The target is the RCK N-terminal domain of human potassium channel subfamily U member 1.

Target sequence: KKFIVVCGNITVDSVTAFLRNFLRDKSGEINTEIVFLGETPPSLELETIFKCYLAYTTFISGSAMKWEDLRRVAVESAEACLIIANPLCSDSHAEDISNIMRVLSIKNYDSTTRIIIQILQSHNKVYLPKIPSWNWDTGDNII

Starting nanobody, numbered sequentially along its chain: ELQLVESGGGLVQAGGSLTVSCAASGDVFSINYMGWSRQAPGKERELVAEISSSGKTNYADTVKGRFTISRDNAKNTLYLQMNSLKPEDTAMYYCAAITTKLPADYDHWGQGTQVTVSG

Computed backbone of the complex, before any changes:
């Protein structure tokens, strides 16, 4: 069964926005599941959202910085791993660096995982191609 | 239903080597990962090494460079080669398998085989 992993900023707002866009692109049958990897327990509101989409979503508590949690979500078997940034953070540079470190962690665990990452400050995008296993041609991308 | 049976444990002197084995039988096609965990008296169980169906391996930092996990797919047997053994490696060693897709947590366990490192 196909799935994608979504990590980084897992909140009611980010999950709702993601699911809205994900479901809008379907034309009939949804064959791709979404695994959210979040470092904090979901709020009651977020749990309610996951229950409404139980057929398509799974929440797993953990960090993309820990190989054990990347294994628990089977990131090496995912179609892609999406890293969501927090646009309301107080320090956009620190947020980007943290997410770039998540890319490093994932690529160190499995060099072939396709990663799509949100970067808040354009000048920080230059660090991604310097990651040895980063590969635009196989679908690694910045959004 | 999946069954896991460990063997090969025993007493070994510090600096020595030992291989433990785990035979899997039953519903072996459901296995996504196999691994070894250990538990010393009074300690929590800790993952030592694991291997996926595709051959990807992960090791605990405390055993890197000394232990090697492997599996023989034809025999459905998992191995842990333990070299340069220390008294701190003394523990009950459990074979385990992950058969669920997500979350990928160990859901089948063997009965364990005792490894005791003297000296």
């Amino acid at each position: 069964k196909k799935f994608i992993v979504v990590c980084g900023n897992i909140t009611v707002d980010s999950v709702t926005a993601f699911l809205r866009n994900f479901l809008r692109d379907k034309s009939g049958e949804i064959n791709t599941e979404i695994v959210f990897l979040g470092e904090t327990p979901p709020s009651l509101e977020l749990e309610t959202i996951f229950k409404c989409y139980l057929a398509y979503t799974t929440f797993i508590s953990g960090s993309a910085m820990k190989w054990e949690d990347l294994r628990r979500v089977a990131v090496e078997s995912a179609e892609a791993c999406l890293i969501i940034a927090n646009p309301l953070c107080s320090d956009s540079h620190a947020e980007d660096i943290s997410n770039i470190m998540r890319v490093l962690s994932i690529k160190n665990y499995d060099s072939t995982t396709r990663i799509i990452i949100q970067i808040l400050q354009s000048h920080n995008k230059v660090y991604l191609p310097k990651i040895p296993s980063w590969n635009w041609d196989t679908g690694d991308n910045i959004i | 239903e999946l069954q896991l049976v460990e063997s090969g444990g025993g007493l070994v002197q510090a600096g020595g080597s030992l291989t433990v084995s785990c035979a899997a039988s039953g519903d072996v096609f459901s296995i996504n990962y196999m691994g070894w965990s250990r538990q010393a008296p009074g300690k929590e169980r800790e993952l030592v090494a694991e291997i996926s169906s595709s051959g990807k391996t992960n090791y605990a930092d405390t055993v890197k460079g000394r232990f090697t996990i492997s599996r023989d797919n034809a025999k459905n047997t998992l191995y842990l080669q333990m070299n340069s053994l220390k008294p701190e490696d003394t523990a009950m060693y459990y074979c385990a398998a992950i058969t669920t897709k997500l979350p990928a947590d160990y859901d089948h366990w063997g009965q364990g085989t005792q490894v005791t490192v003297s000296g």

All structures and binding outcomes here are computed predictions, not laboratory measurements.

## Candidate 1: I98L+L102R

Does I98L+L102R improve or worsen predicted binding? It worsens it greatly. In the starting binder, our first incumbent, these CDR3 residues both touch the target: I98 rests against R71, and L102 against the hydrophobic F3 and V73. The candidate has no reliable pose, so neither change can be singled out.

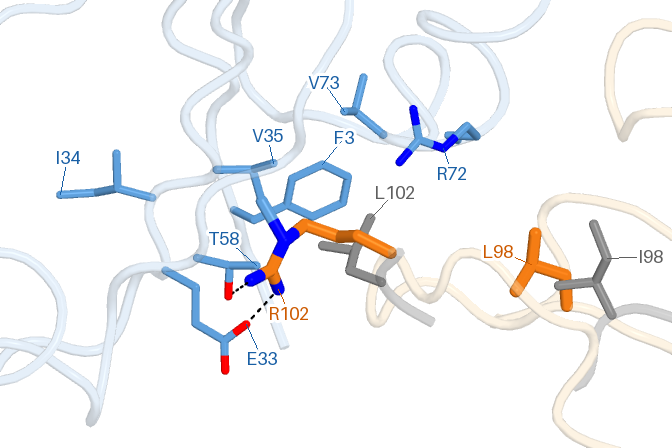
L102R and I98L near target F3, E33, V35 and V73, with old side chains gray, new ones orange and target residues blue. Throughout, dashed lines are the polar contacts of just the one model drawn; some don't hold up in repeat predictions, and the text doesn't count them.

## Candidate 2: P103R+D105Y

Where does P103R+D105Y stand relative to the incumbent? Far behind in predicted binding. The binder's P103 lies against target I60, and its D105 forms a salt bridge with target R72. The new placement is uncertain, but losing both a rigid proline and a negative charge may unsettle the loop.

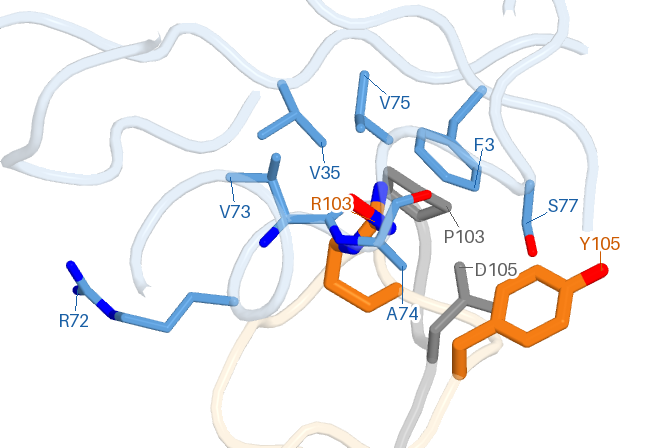
P103R and D105Y near target F3, R72 and V73, with the old binder laid onto the new pose.

## Candidate 3: A104D+Y106E

Does A104D+Y106E make the association less stable? Yes, it is predicted to be much less stable. The binder's A104 sits against target R72 and makes backbone hydrogen bonds to R71 and R72, while binder Y106 grazes R71. Two added carboxylates may be hard to accommodate here, though no dependable pose confirms this.

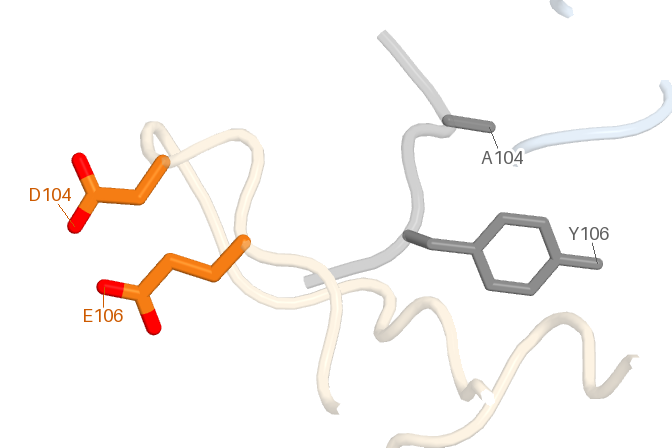
A104D and Y106E, with the old binder laid onto the new pose and no target residue close enough to draw.

## Candidate 4: A104G

Is A104G likely to make the binder stickier? No, it is predicted to be less sticky. Glycine could still make alanine's backbone hydrogen bonds, but it lacks the methyl group beside target R72 and is more flexible. That may be costly in this version of the loop; the new contacts are uncertain.

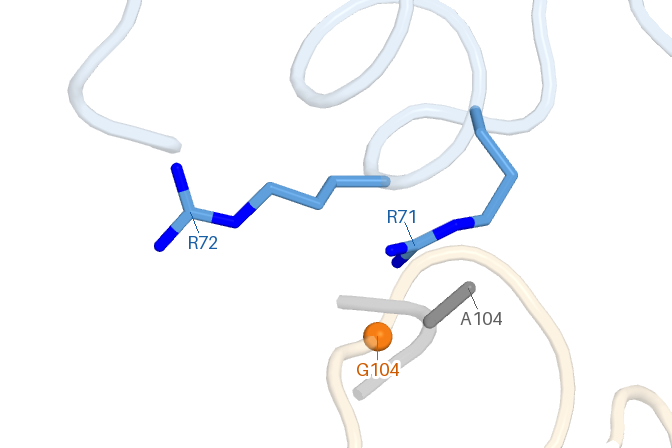
A104G beside target R71 and R72.

## Candidate 5: Y33E+K56L

Which is expected to bind more tightly, Y33E+K56L or the incumbent? The incumbent, by a wide margin. Its Y33, in CDR1, leans on target R71 and hydrogen bonds to E76. Its K56, in CDR2, touches target Y109 and hydrogen bonds to that residue's backbone. Glutamate might repel E76, and leucine's side chain cannot hydrogen bond, but the pose is too uncertain to check either idea.

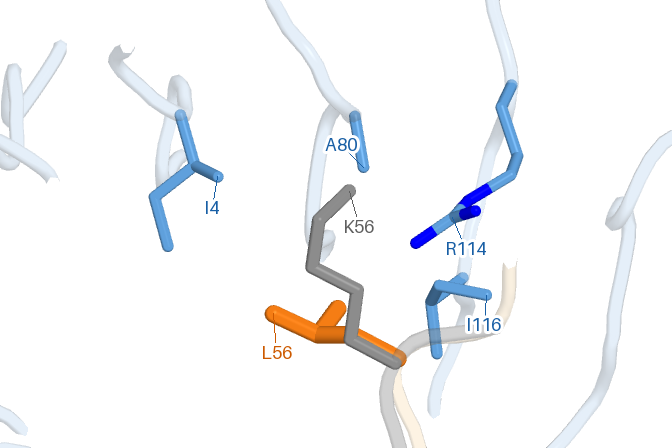
K56L near target I4, A80, R114 and I116, with the old binder laid onto the new pose.

## Candidate 6: L102R+A104S

Does L102R+A104S outperform the incumbent? No, its predicted binding is far poorer. Both changes add polarity, one where leucine meets target F3 and V73, the other where alanine meets target R72. No trustworthy pose emerges to explain the loss, and the starting design remains the incumbent.

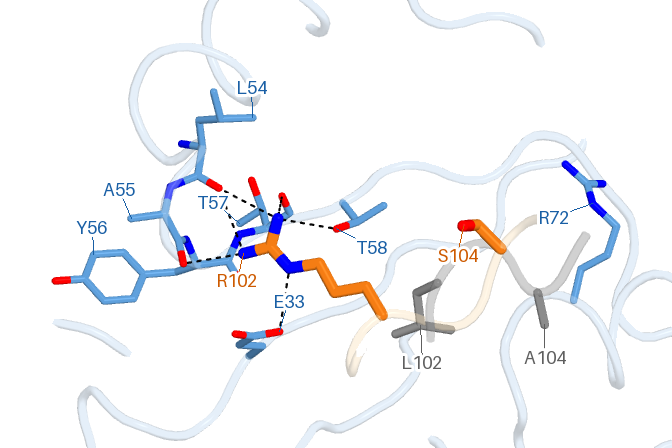
L102R and A104S near target E33, L54 to T58, and R72.

## Candidate 7: Y33H+L102R

Does Y33H+L102R strengthen or weaken predicted binding? It strengthens it, and both changes are carried forward. The binder's H33 keeps a ring against target R71, though the hydrogen bond to E76 goes. Its R102 lies along target F3, V35 and V73 and forms a salt bridge with target E33. Arginine plausibly suits this spot because its hydrocarbon stem covers the hydrophobic patch while its charged tip reaches the acid. Binder A104 also settles against R71.

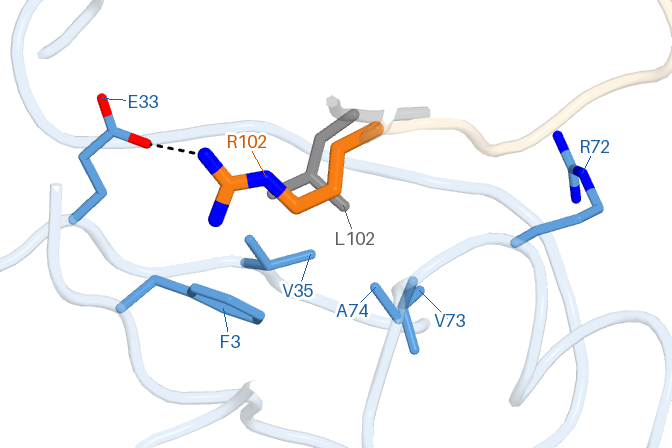
L102R among target F3, E33, V35 and V73.

## Candidate 8: Y59W+A104Q+D105Y

Where does Y59W+A104Q+D105Y place against the incumbent? Behind it in predicted binding. In CDR2, W59 only brushes target W67, as tyrosine does. Binder Q104 keeps the backbone bonds and also reaches target A74, but Y105 gives up the salt bridge to target R72 and merely skims R71. Elsewhere, binder K56 gains a hydrogen bond to the target's N108 backbone, and R102 leaves target V73. The lost salt bridge is a plausible cause, though it is not isolated.

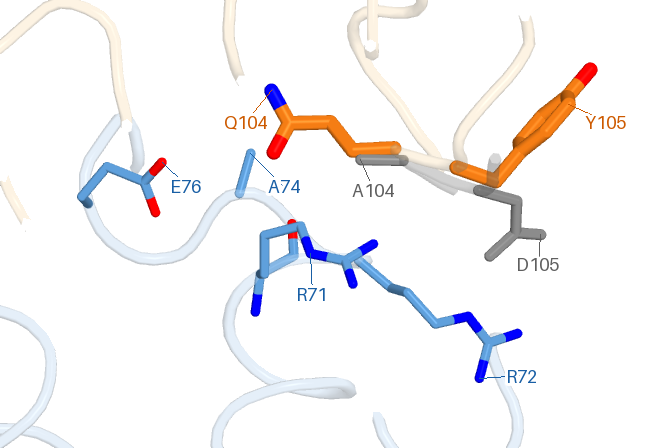
A104Q and D105Y near target R71, R72, A74 and E76.

## Candidate 9: T99V

Does T99V destabilize the association? Yes, the modelled association is less stable. This CDR3 change swaps a hydroxyl for a methyl group, but neither residue touches the target steadily, so the contacts do not explain the result.

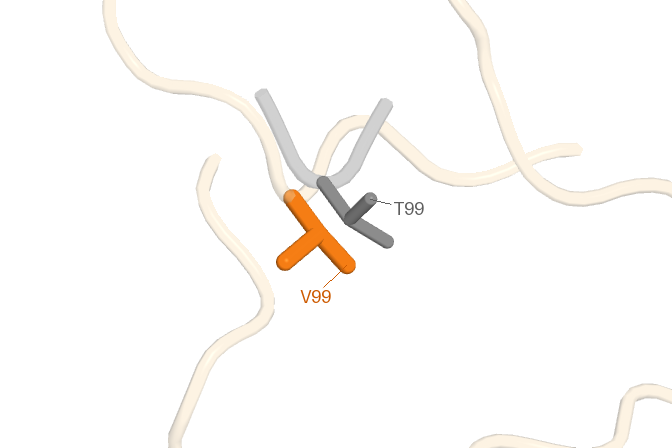
T99V, with no target residue close enough to draw.

## Candidate 10: H33L+N58W+Y106Q

Should we expect H33L+N58W+Y106Q to be stickier? No, it is predicted to be far less sticky. The incumbent's H33 and Y106 both rest on target R71, and its N58, in CDR2, rests on target W67. Removing two rings from the arginine may cost packing, and tryptophan may crowd W67, but the candidate cannot be placed reliably.

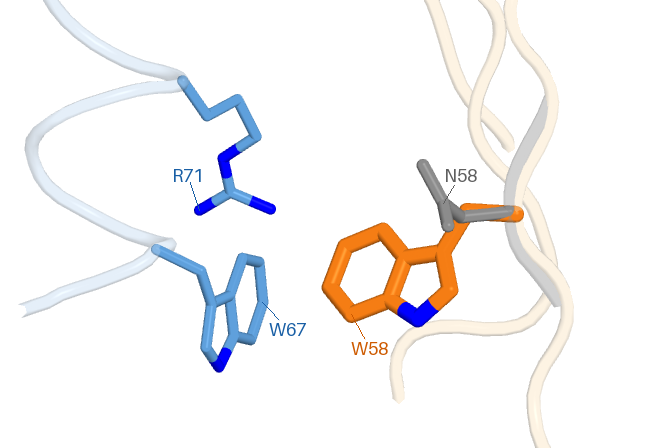
N58W near target W67 and R71, with the old binder laid onto the new pose.

## Candidate 11: K56Y

Between K56Y and the incumbent, which is predicted to hold the target more tightly? The incumbent. Tyrosine keeps both the packing and the hydrogen bond with target Y109. Binder R102 even gains contact with target I60, and P103 and D105 with target R72. These contacts leave the loss unexplained: touching more need not mean binding better.

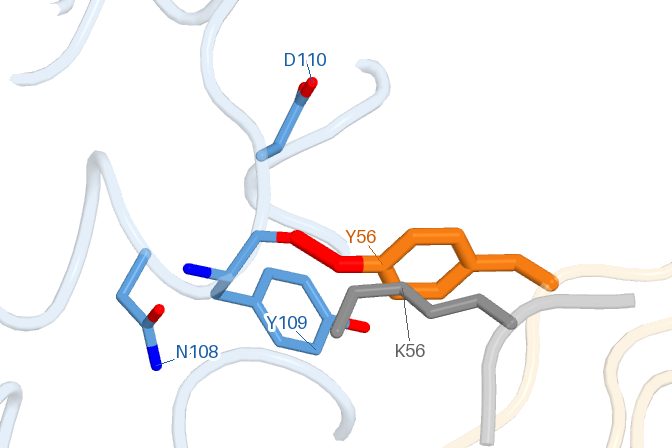
K56Y beside target N108, Y109 and D110.

## Candidate 12: A104S

Is it fair to say that A104S outperforms the incumbent? Yes, it is predicted to bind better and becomes the incumbent. Serine keeps only the backbone bond to target R72, so the benefit may come from shifts elsewhere. Binder H33 gains a hydrogen bond to target E76, and the K101 backbone gains one to target S77. Binder K56 moves its bond from the target's Y109 backbone to that of N108, while R102 lifts off target F3 and V35.

This design differs from candidate 6 only by Y33H, so histidine matters greatly alongside R102 and S104.

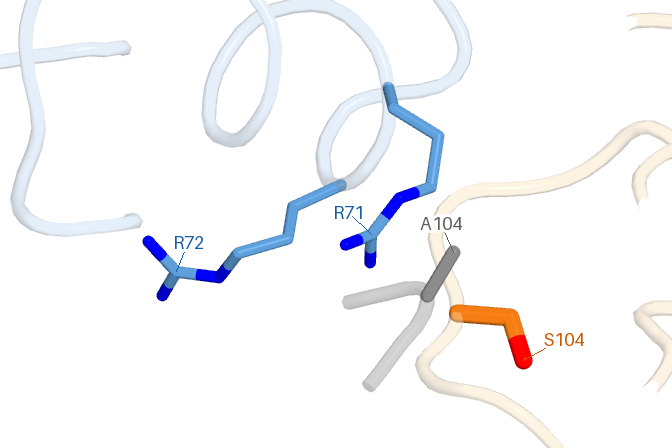
A104S beside target R71 and R72.

## Candidate 13: K101Y

Does K101Y help or hurt predicted binding? It hurts it badly. In CDR3, tyrosine lies against target S77, replacing a backbone hydrogen bond. The binder also loses hydrogen bonds from H33 to target E76, from K56 to target N108, and from R102 to the backbone of target K1. K56 regains its bond to Y109 and R102 returns to F3 and V35, apparently without making up the difference.

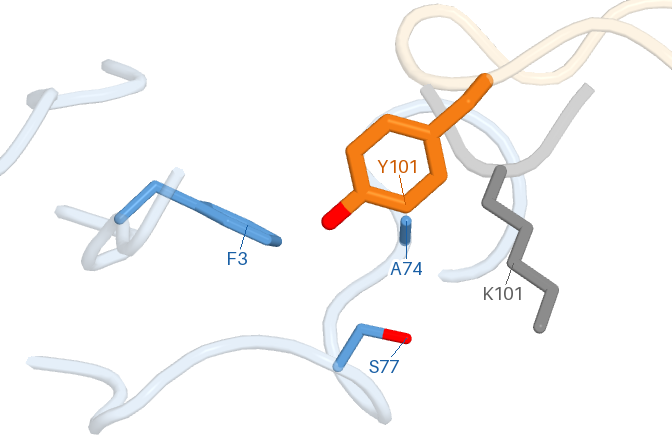
K101Y near target F3, A74 and S77, with the old binder laid onto the new pose.

## Candidate 14: I98L+R102E

How does I98L+R102E stand against the incumbent? It trails in predicted binding. Binder L98 scarcely reaches target R71, and E102 loses arginine's salt bridge to target E33 and its bond to the K1 backbone. Placing an acid near another acid is a likely penalty, although the changes are not separated. A new backbone bond from binder Y59 to target W67, and contact between P103 and target A74, do not rescue the candidate.

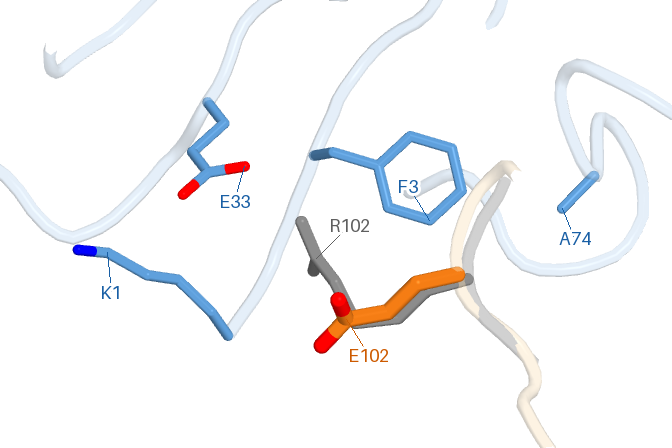
R102E near target K1, F3, E33 and A74.

## Candidate 15: S54D+I98L+S104G

Does S54D+I98L+S104G make the association less stable? No, it is predicted to become more stable, and all three changes are kept. Binder position 54, in CDR2, has no steady target contact before or after, and L98 loosens the contact with target R71. G104 keeps the backbone bond to target R72 and adds one to R71. Binder Y59 gains a backbone bond to target W67, while K101 loses its bond to S77 and Y106 its packing against R71.

No single change can take the credit. Glycine at 104 is a setback in candidate 4, which suggests that its value depends on the surrounding sequence.

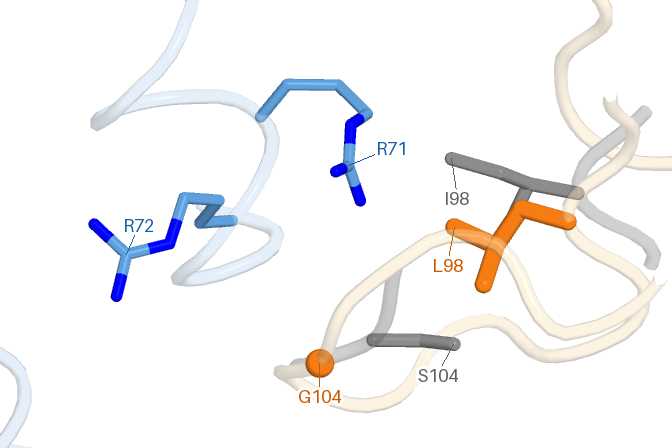
S104G and I98L beside target R71 and R72.

## What the predictions favor

Candidate 15 is the best design overall. It carries Y33H+S54D+I98L+L102R+A104G relative to the start and is predicted to bind far better.

Final sequence: ELQLVESGGGLVQAGGSLTVSCAASGDVFSINHMGWSRQAPGKERELVAEISSDGKTNYADTVKGRFTISRDNAKNTLYLQMNSLKPEDTAMYYCAALTTKRPGDYDHWGQGTQVTVSG

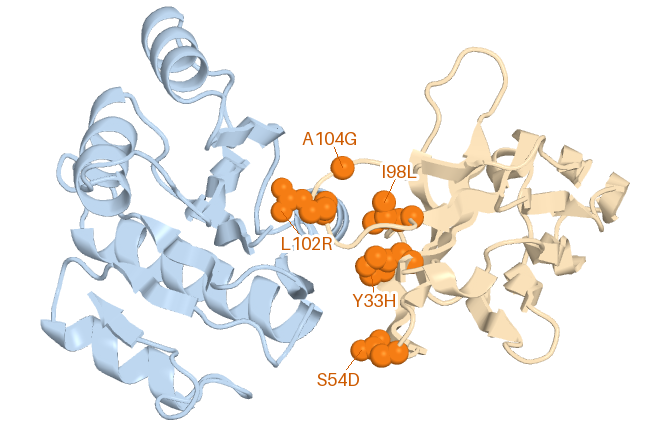
The final complex, with the target pale blue, the binder pale orange and side chains that differ from the start as orange spheres.

The confidently modelled final interface centers on target R71 and R72. The predictions favor an acidic partner for each, binder E50 and D105 respectively, and a histidine at binder position 33 that rests on R71 and hydrogen bonds to target E76. Binder position 104 works through its backbone and favors a small residue, with the best choice depending on context.

They also favor arginine at binder position 102, when paired with H33, to reach target E33 and the K1 backbone, while binder P103 covers the hydrophobic F3, V35 and V73. Target W67 is held by binder L47, E50, N58 and the Y59 backbone.

The predictions disfavor tyrosine at binder positions 56 and 101 and valine at 99. On the weaker evidence of combined changes, they also argue against removing D105, placing an acid at 102, putting aspartate or glutamine at 104, or giving up the rings at 33 and 106.